Student: The target is a lysozyme from Comamonadaceae, with this sequence: MDAANLKTSAEGHTIMHYFEQCRLEAYPDPGTGGAPWTIGWGDTGPDVVPGLVITQEEADQRYANRLHREFEPGVVDLLQREPTQAQFDALVSLAYNIGLANFRGSTVLRKFNQGDDIGAADAILMWNKAGGKVMLGLKRRRTAERARFLGASGKQATAVGAAVSS

The starting minibinder is: MEEEESSEEGKFLRKILEEAKELIKKTAHLFKPQQGLELEMLVNNAEEGLEEGDVEEAKLYIKMIFDLLEDVIKER

Tutor: All structures and binding effects here come from computer prediction, not laboratory measurement.

Student: Suppose we introduce Q34N, L37Q and E48Y. What happens to binding?

Tutor: Predicted binding increases, so this mutant becomes the parent sequence. All three edits lie in the binder's helix 2. The shorter N34 still meets target G105 but loses the hydrogen bond to N102's backbone, while Q37 now grazes N102. Y48 rests against target V134 as the glutamate did, and its ring may suit that nonpolar neighbour better, though no edit can take sole credit.

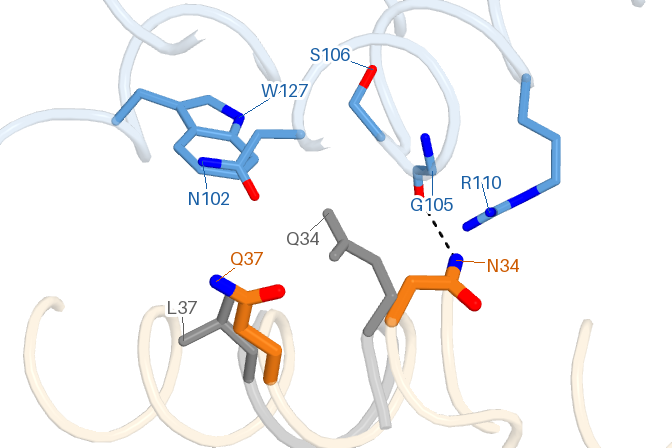
Q34N and L37Q near target N102, G105 and W127, with old side chains gray, new ones orange and target residues blue. These views use one predicted model apiece and draw its polar contacts as dashes; the text follows the consensus of the predictions, so the two can differ.

Student: Do M41F, L60R and Y61L cost us anything in binding?

Tutor: Yes, much of the predicted binding is lost, and the parent sequence stays. Its M41 and Y61 flank target M126, while L60 leans on target D122. The mutant has no reliable placement, so its contacts are unknown. Reshaping both sides of the nonpolar contact around M126 may be too disruptive.

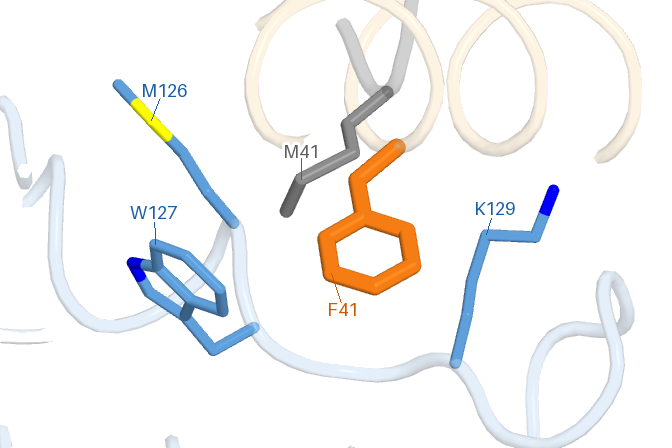
M41F beside target M126, W127 and K129.

Student: Does N44D help or hurt?

Tutor: It helps in the prediction, and joins the parent sequence. N44, in helix 2, already lies against target K129. Aspartate keeps that fit and adds a negative charge, forming a salt bridge that probably explains the gain. Binder N45 gives up its hydrogen bond to K129, while Q37 gains contact with target W127 and Y48 with target S166.

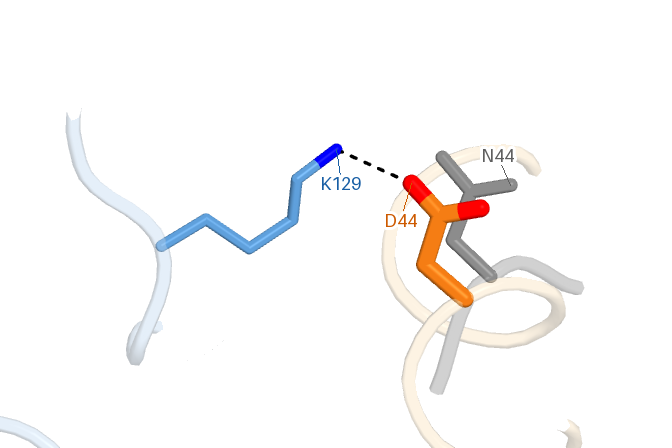
N44D beside target K129.

Student: If the E38Q, E52L and D71N mutant were made, would it lose grip on the target?

Tutor: Yes, its modelled grip would loosen greatly, so we keep the parent sequence. There, E38 nestles among target S106, T107, M126 and W127, hydrogen bonding to T107's backbone and side chain; E52 and D71 only skim the target. No dependable binding arrangement emerges for the mutant. Losing the E38 carboxylate is my main suspect, but it isn't isolated.

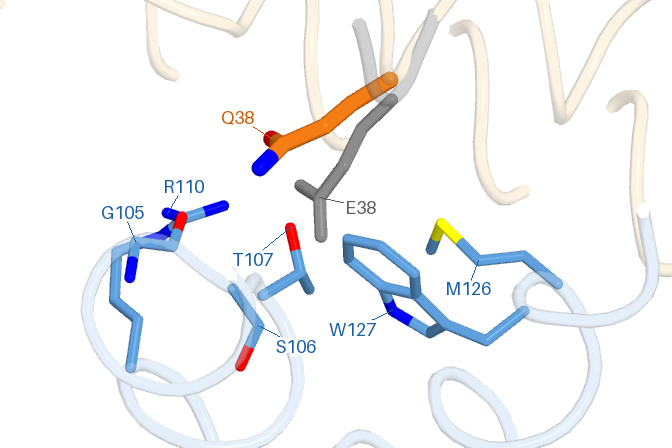
E38Q near target S106, T107, M126 and W127, with the mutant laid onto the parent's pose.

Student: What happens to binding with N45M, E57D and L68Q?

Tutor: Predicted binding decreases sharply, and the edits are dropped. The parent's N45 hydrogen bonds to target N128 and the M126 backbone, which methionine's side chain cannot do. The binder sits differently: M45 meets target M126 and W127, D57 trades target K139 for T107 and R110, and Q68 hydrogen bonds to target N102. These new contacts apparently cannot replace the old arrangement.

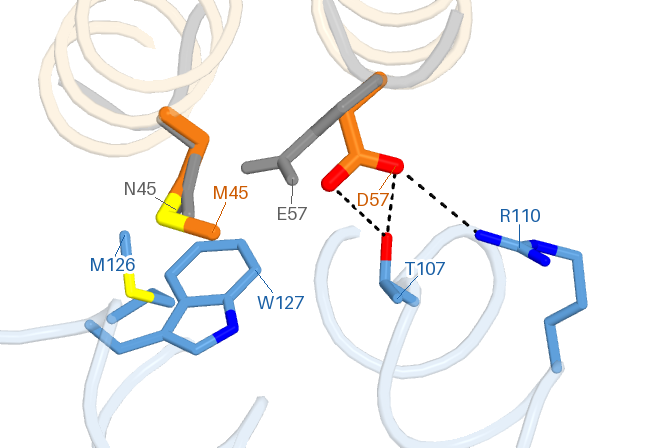
N45M and E57D near target T107, R110, M126 and W127, with the old binder laid onto the new pose.

Student: Is there a binding cost to M41W, N45L and M64Y?

Tutor: Yes, a heavy one is predicted, so the parent sequence stands. Its M41 contacts target M126 and W127, and M64, in helix 3, contacts target D122. The mutant cannot be placed with confidence. Leucine lacks the hydrogen-bonding amide of N45, and the new rings may crowd the interface.

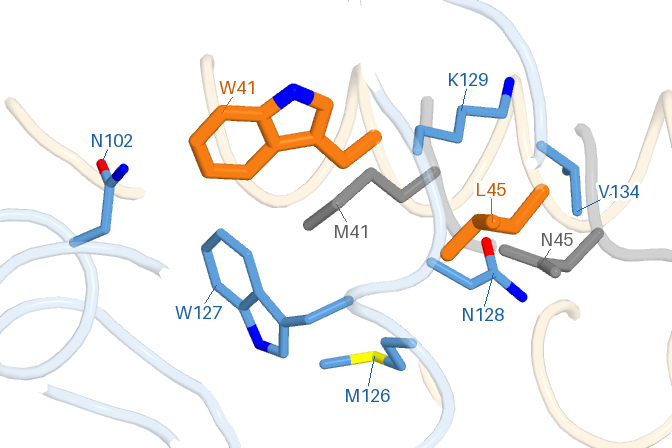
M41W and N45L near target M126, W127, N128 and K129.

Student: Do L42I, Y48A and L60I help or hurt?

Tutor: They hurt predicted binding badly and are set aside. In the parent sequence, L42 touches target M126, L60 touches D122, and Y48 spans V134, K139 and S166. The mutant's position is uncertain, but alanine is too small to cover that span, and isoleucine, branching nearer the backbone, may fit differently from leucine.

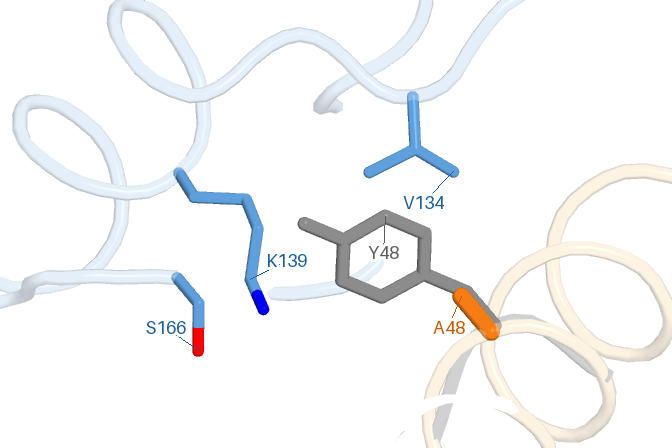
Y48A near target V134, K139 and S166, with the mutant laid onto the parent's pose.

Student: Would a mutant with E38D, E40D and L68F lose grip?

Tutor: Yes, its computed grip would loosen a great deal, so it is discarded. D38 keeps the hydrogen bonds to target T107 and contact with M126, but no longer lies against S106 or W127. D40 loses a faint touch on target K129, and the D44 salt bridge to K129 disappears. F68 settles against target R110, apparently without compensating. Position 38 may need glutamate's reach as well as its charge.

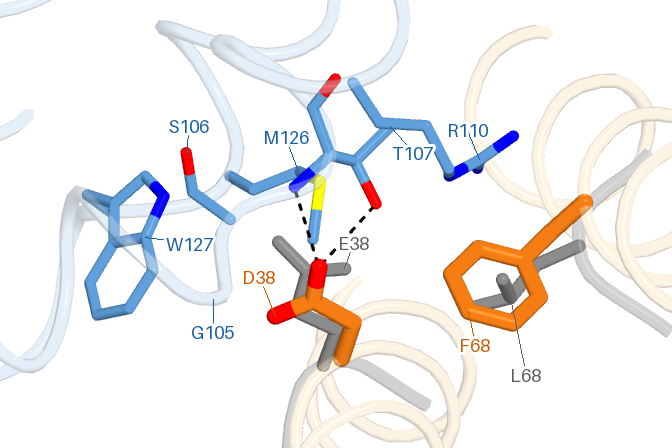
E38D and L68F near target S106, T107, R110, M126 and W127.

Student: Suppose we introduce E38V, N45H and L60M. What happens?

Tutor: Predicted binding falls steeply, leaving the parent sequence in place. The mutant finds no convincing way to sit on the target. Valine cannot reproduce E38's hydrogen bonds to target T107, and histidine may not match N45's geometry at target M126 and N128. The effect of changing L60, beside target D122, can't be separated out.

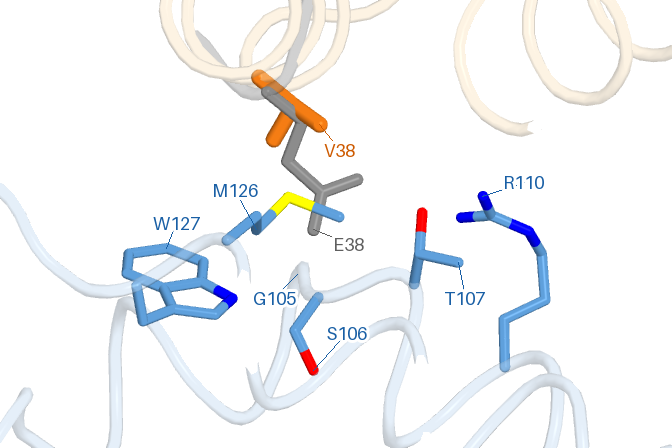
E38V near target S106, T107, M126 and W127, with the mutant laid onto the parent's pose.

Student: Do M41Y, Y61F and D71E cost us anything?

Tutor: No cost; predicted binding holds about level, and without a gain we retain the parent sequence. Y41 keeps methionine's contacts with target M126 and W127 and adds K129, so a ring can fit here. F61 stays against target L125 and M126, losing the hydrogen bond to L125's backbone. The longer E71 turns a glancing contact with target R110 into a salt bridge. Gains and losses may cancel.

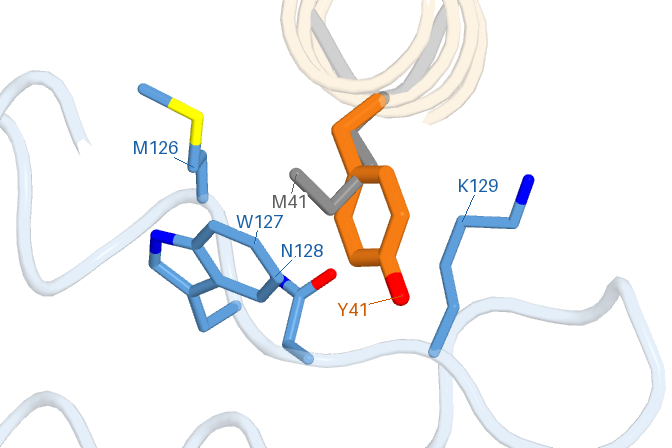
M41Y beside target M126, W127, N128 and K129.

Student: Do E38R, Y48W and E52D help or hurt?

Tutor: They hurt severely in the prediction, and none is kept. No trustworthy complex emerges. Arginine puts a long, positive side chain where E38 accepts hydrogen bonds from target T107, a likely mismatch. Tryptophan also enlarges the ring beside target V134, whereas E52 has only a marginal contact with target S166 to lose.

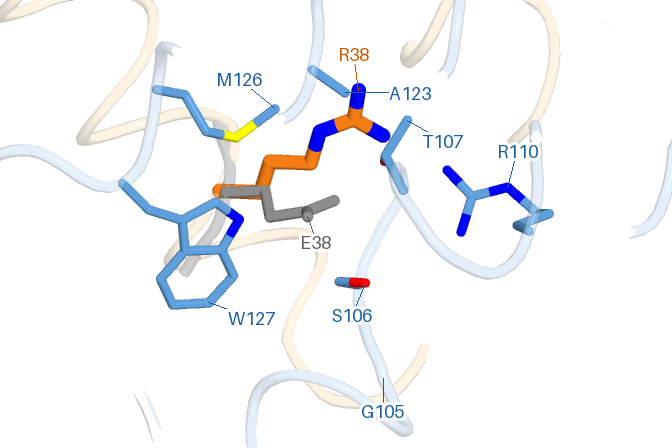
E38R near target T107, R110, M126 and W127, with the mutant laid onto the parent's pose.

Student: With N34E, L60I and D71A, would the binder lose grip?

Tutor: Yes, its predicted grip would loosen markedly, so the parent sequence remains. E34 still meets target G105, but I60 loses target D122, and A71 merely brushes target R110. Binder Q37 and Y48 lose W127 and S166 respectively, while M64 gains target A123. Helix 3 may be less well seated, though these modest shifts don't fully explain the drop.

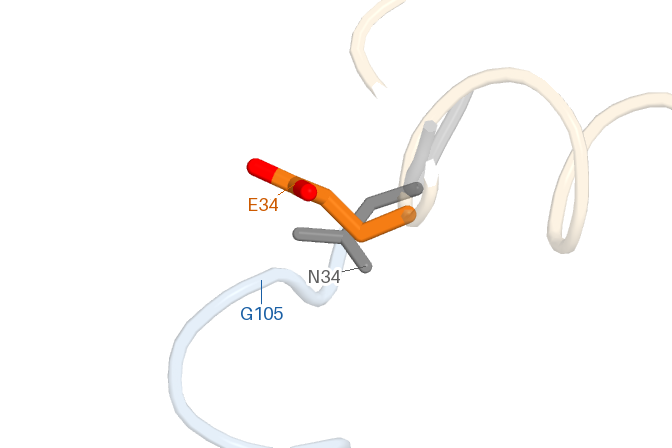
N34E beside target G105.

Student: What happens to binding with E52D, E57Q and L60F?

Tutor: It is predicted to decrease greatly, and we pass on these edits. D52 still skims target S166, but neutral Q57 replaces the salt bridge to target K139 with a hydrogen bond. F60 adds target L125 to its D122 contact and M64 gains A123, yet binder N45 loses its bond to the M126 backbone and Y48 loses S166. The lost charge pair, or displacement by the ring, could be responsible.

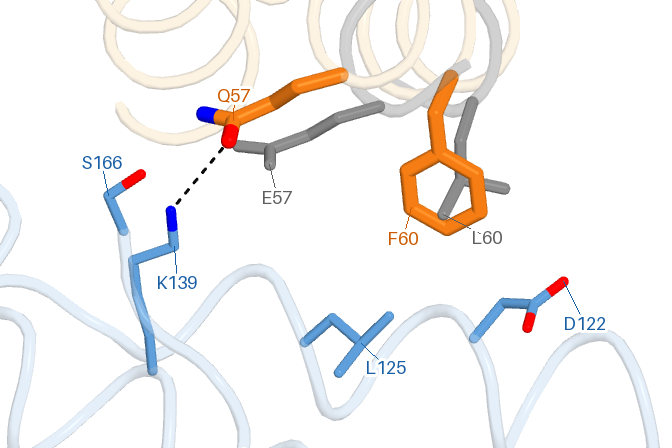
L60F and E57Q near target D122, L125, K139 and S166.

Student: Does G36A cost us anything?

Tutor: No, modelled binding stays about the same, and the parent sequence keeps its glycine. Alanine generally favors helices, but neither residue makes a lasting target contact from this spot in helix 2.

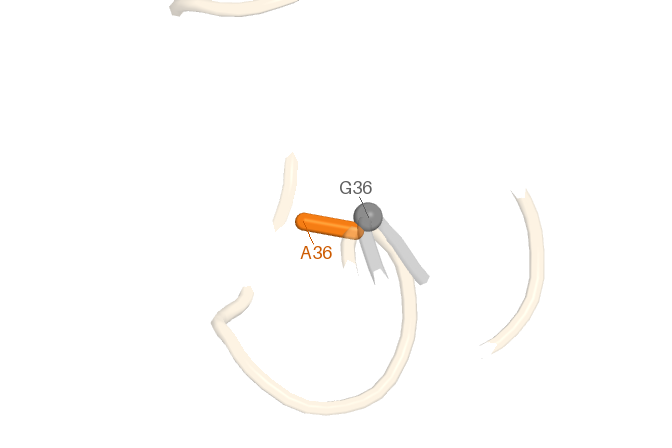
G36A, with no target residue close enough to be drawn.

Student: Do Q35E, D54N and Y61F help or hurt?

Tutor: They help predicted binding, and all are carried forward. Position 35 stays clear of the target, while N54, in a binder loop, now grazes target S166. F61 keeps its ring against target L125 and M126 without the backbone hydrogen bond, again suggesting the hydroxyl is dispensable. The contacts don't explain the gain or single out an edit.

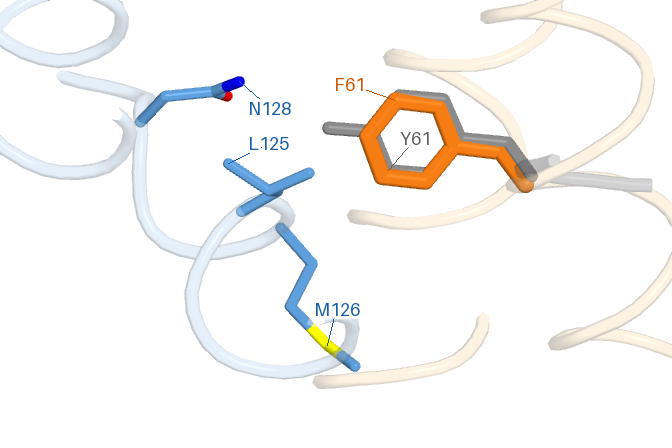
Y61F beside target L125, M126 and N128.

Student: Which design is best overall?

Tutor: That last mutant, predicted to bind far better than the start, with a confidently modelled interface: MEEEESSEEGKFLRKILEEAKELIKKTAHLFKPNEGQELEMLVDNAEYGLEEGNVEEAKLFIKMIFDLLEDVIKER

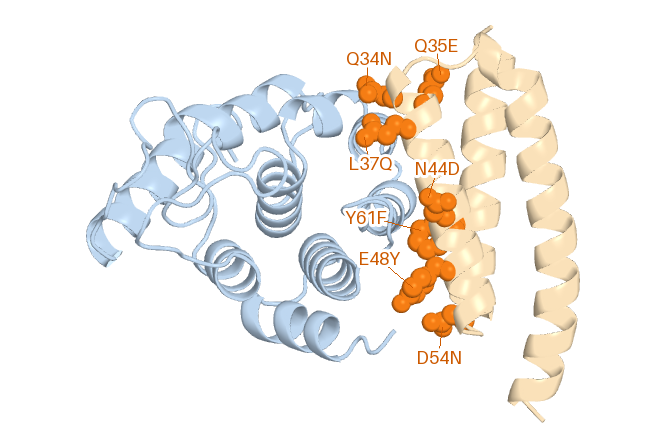
The final complex, with the target pale blue, the binder pale orange and side chains that differ from the start as orange spheres.

Student: So what does this target want from a binder?

Tutor: The predictions favor nonpolar side chains around target L125, M126 and W127: binder M41, L42 and an aromatic ring at 61. Nearby, L60 and M64 cover target D122, and Y48 spans V134, K139 and S166. They also favor glutamate at binder position 38 for target T107, and asparagine at 45 for N128 and the M126 backbone. Acidic binder residues D44, E57 and D71 pair with target K129, K139 and R110 respectively, with D44 the best-supported gain.

Avoid replacing binder E38, N45 or L60, shrinking Y48, or disturbing the E57 salt bridge. Every mutant doing so is predicted to bind far worse, although each carries other edits too, so the blame on any one position remains an inference.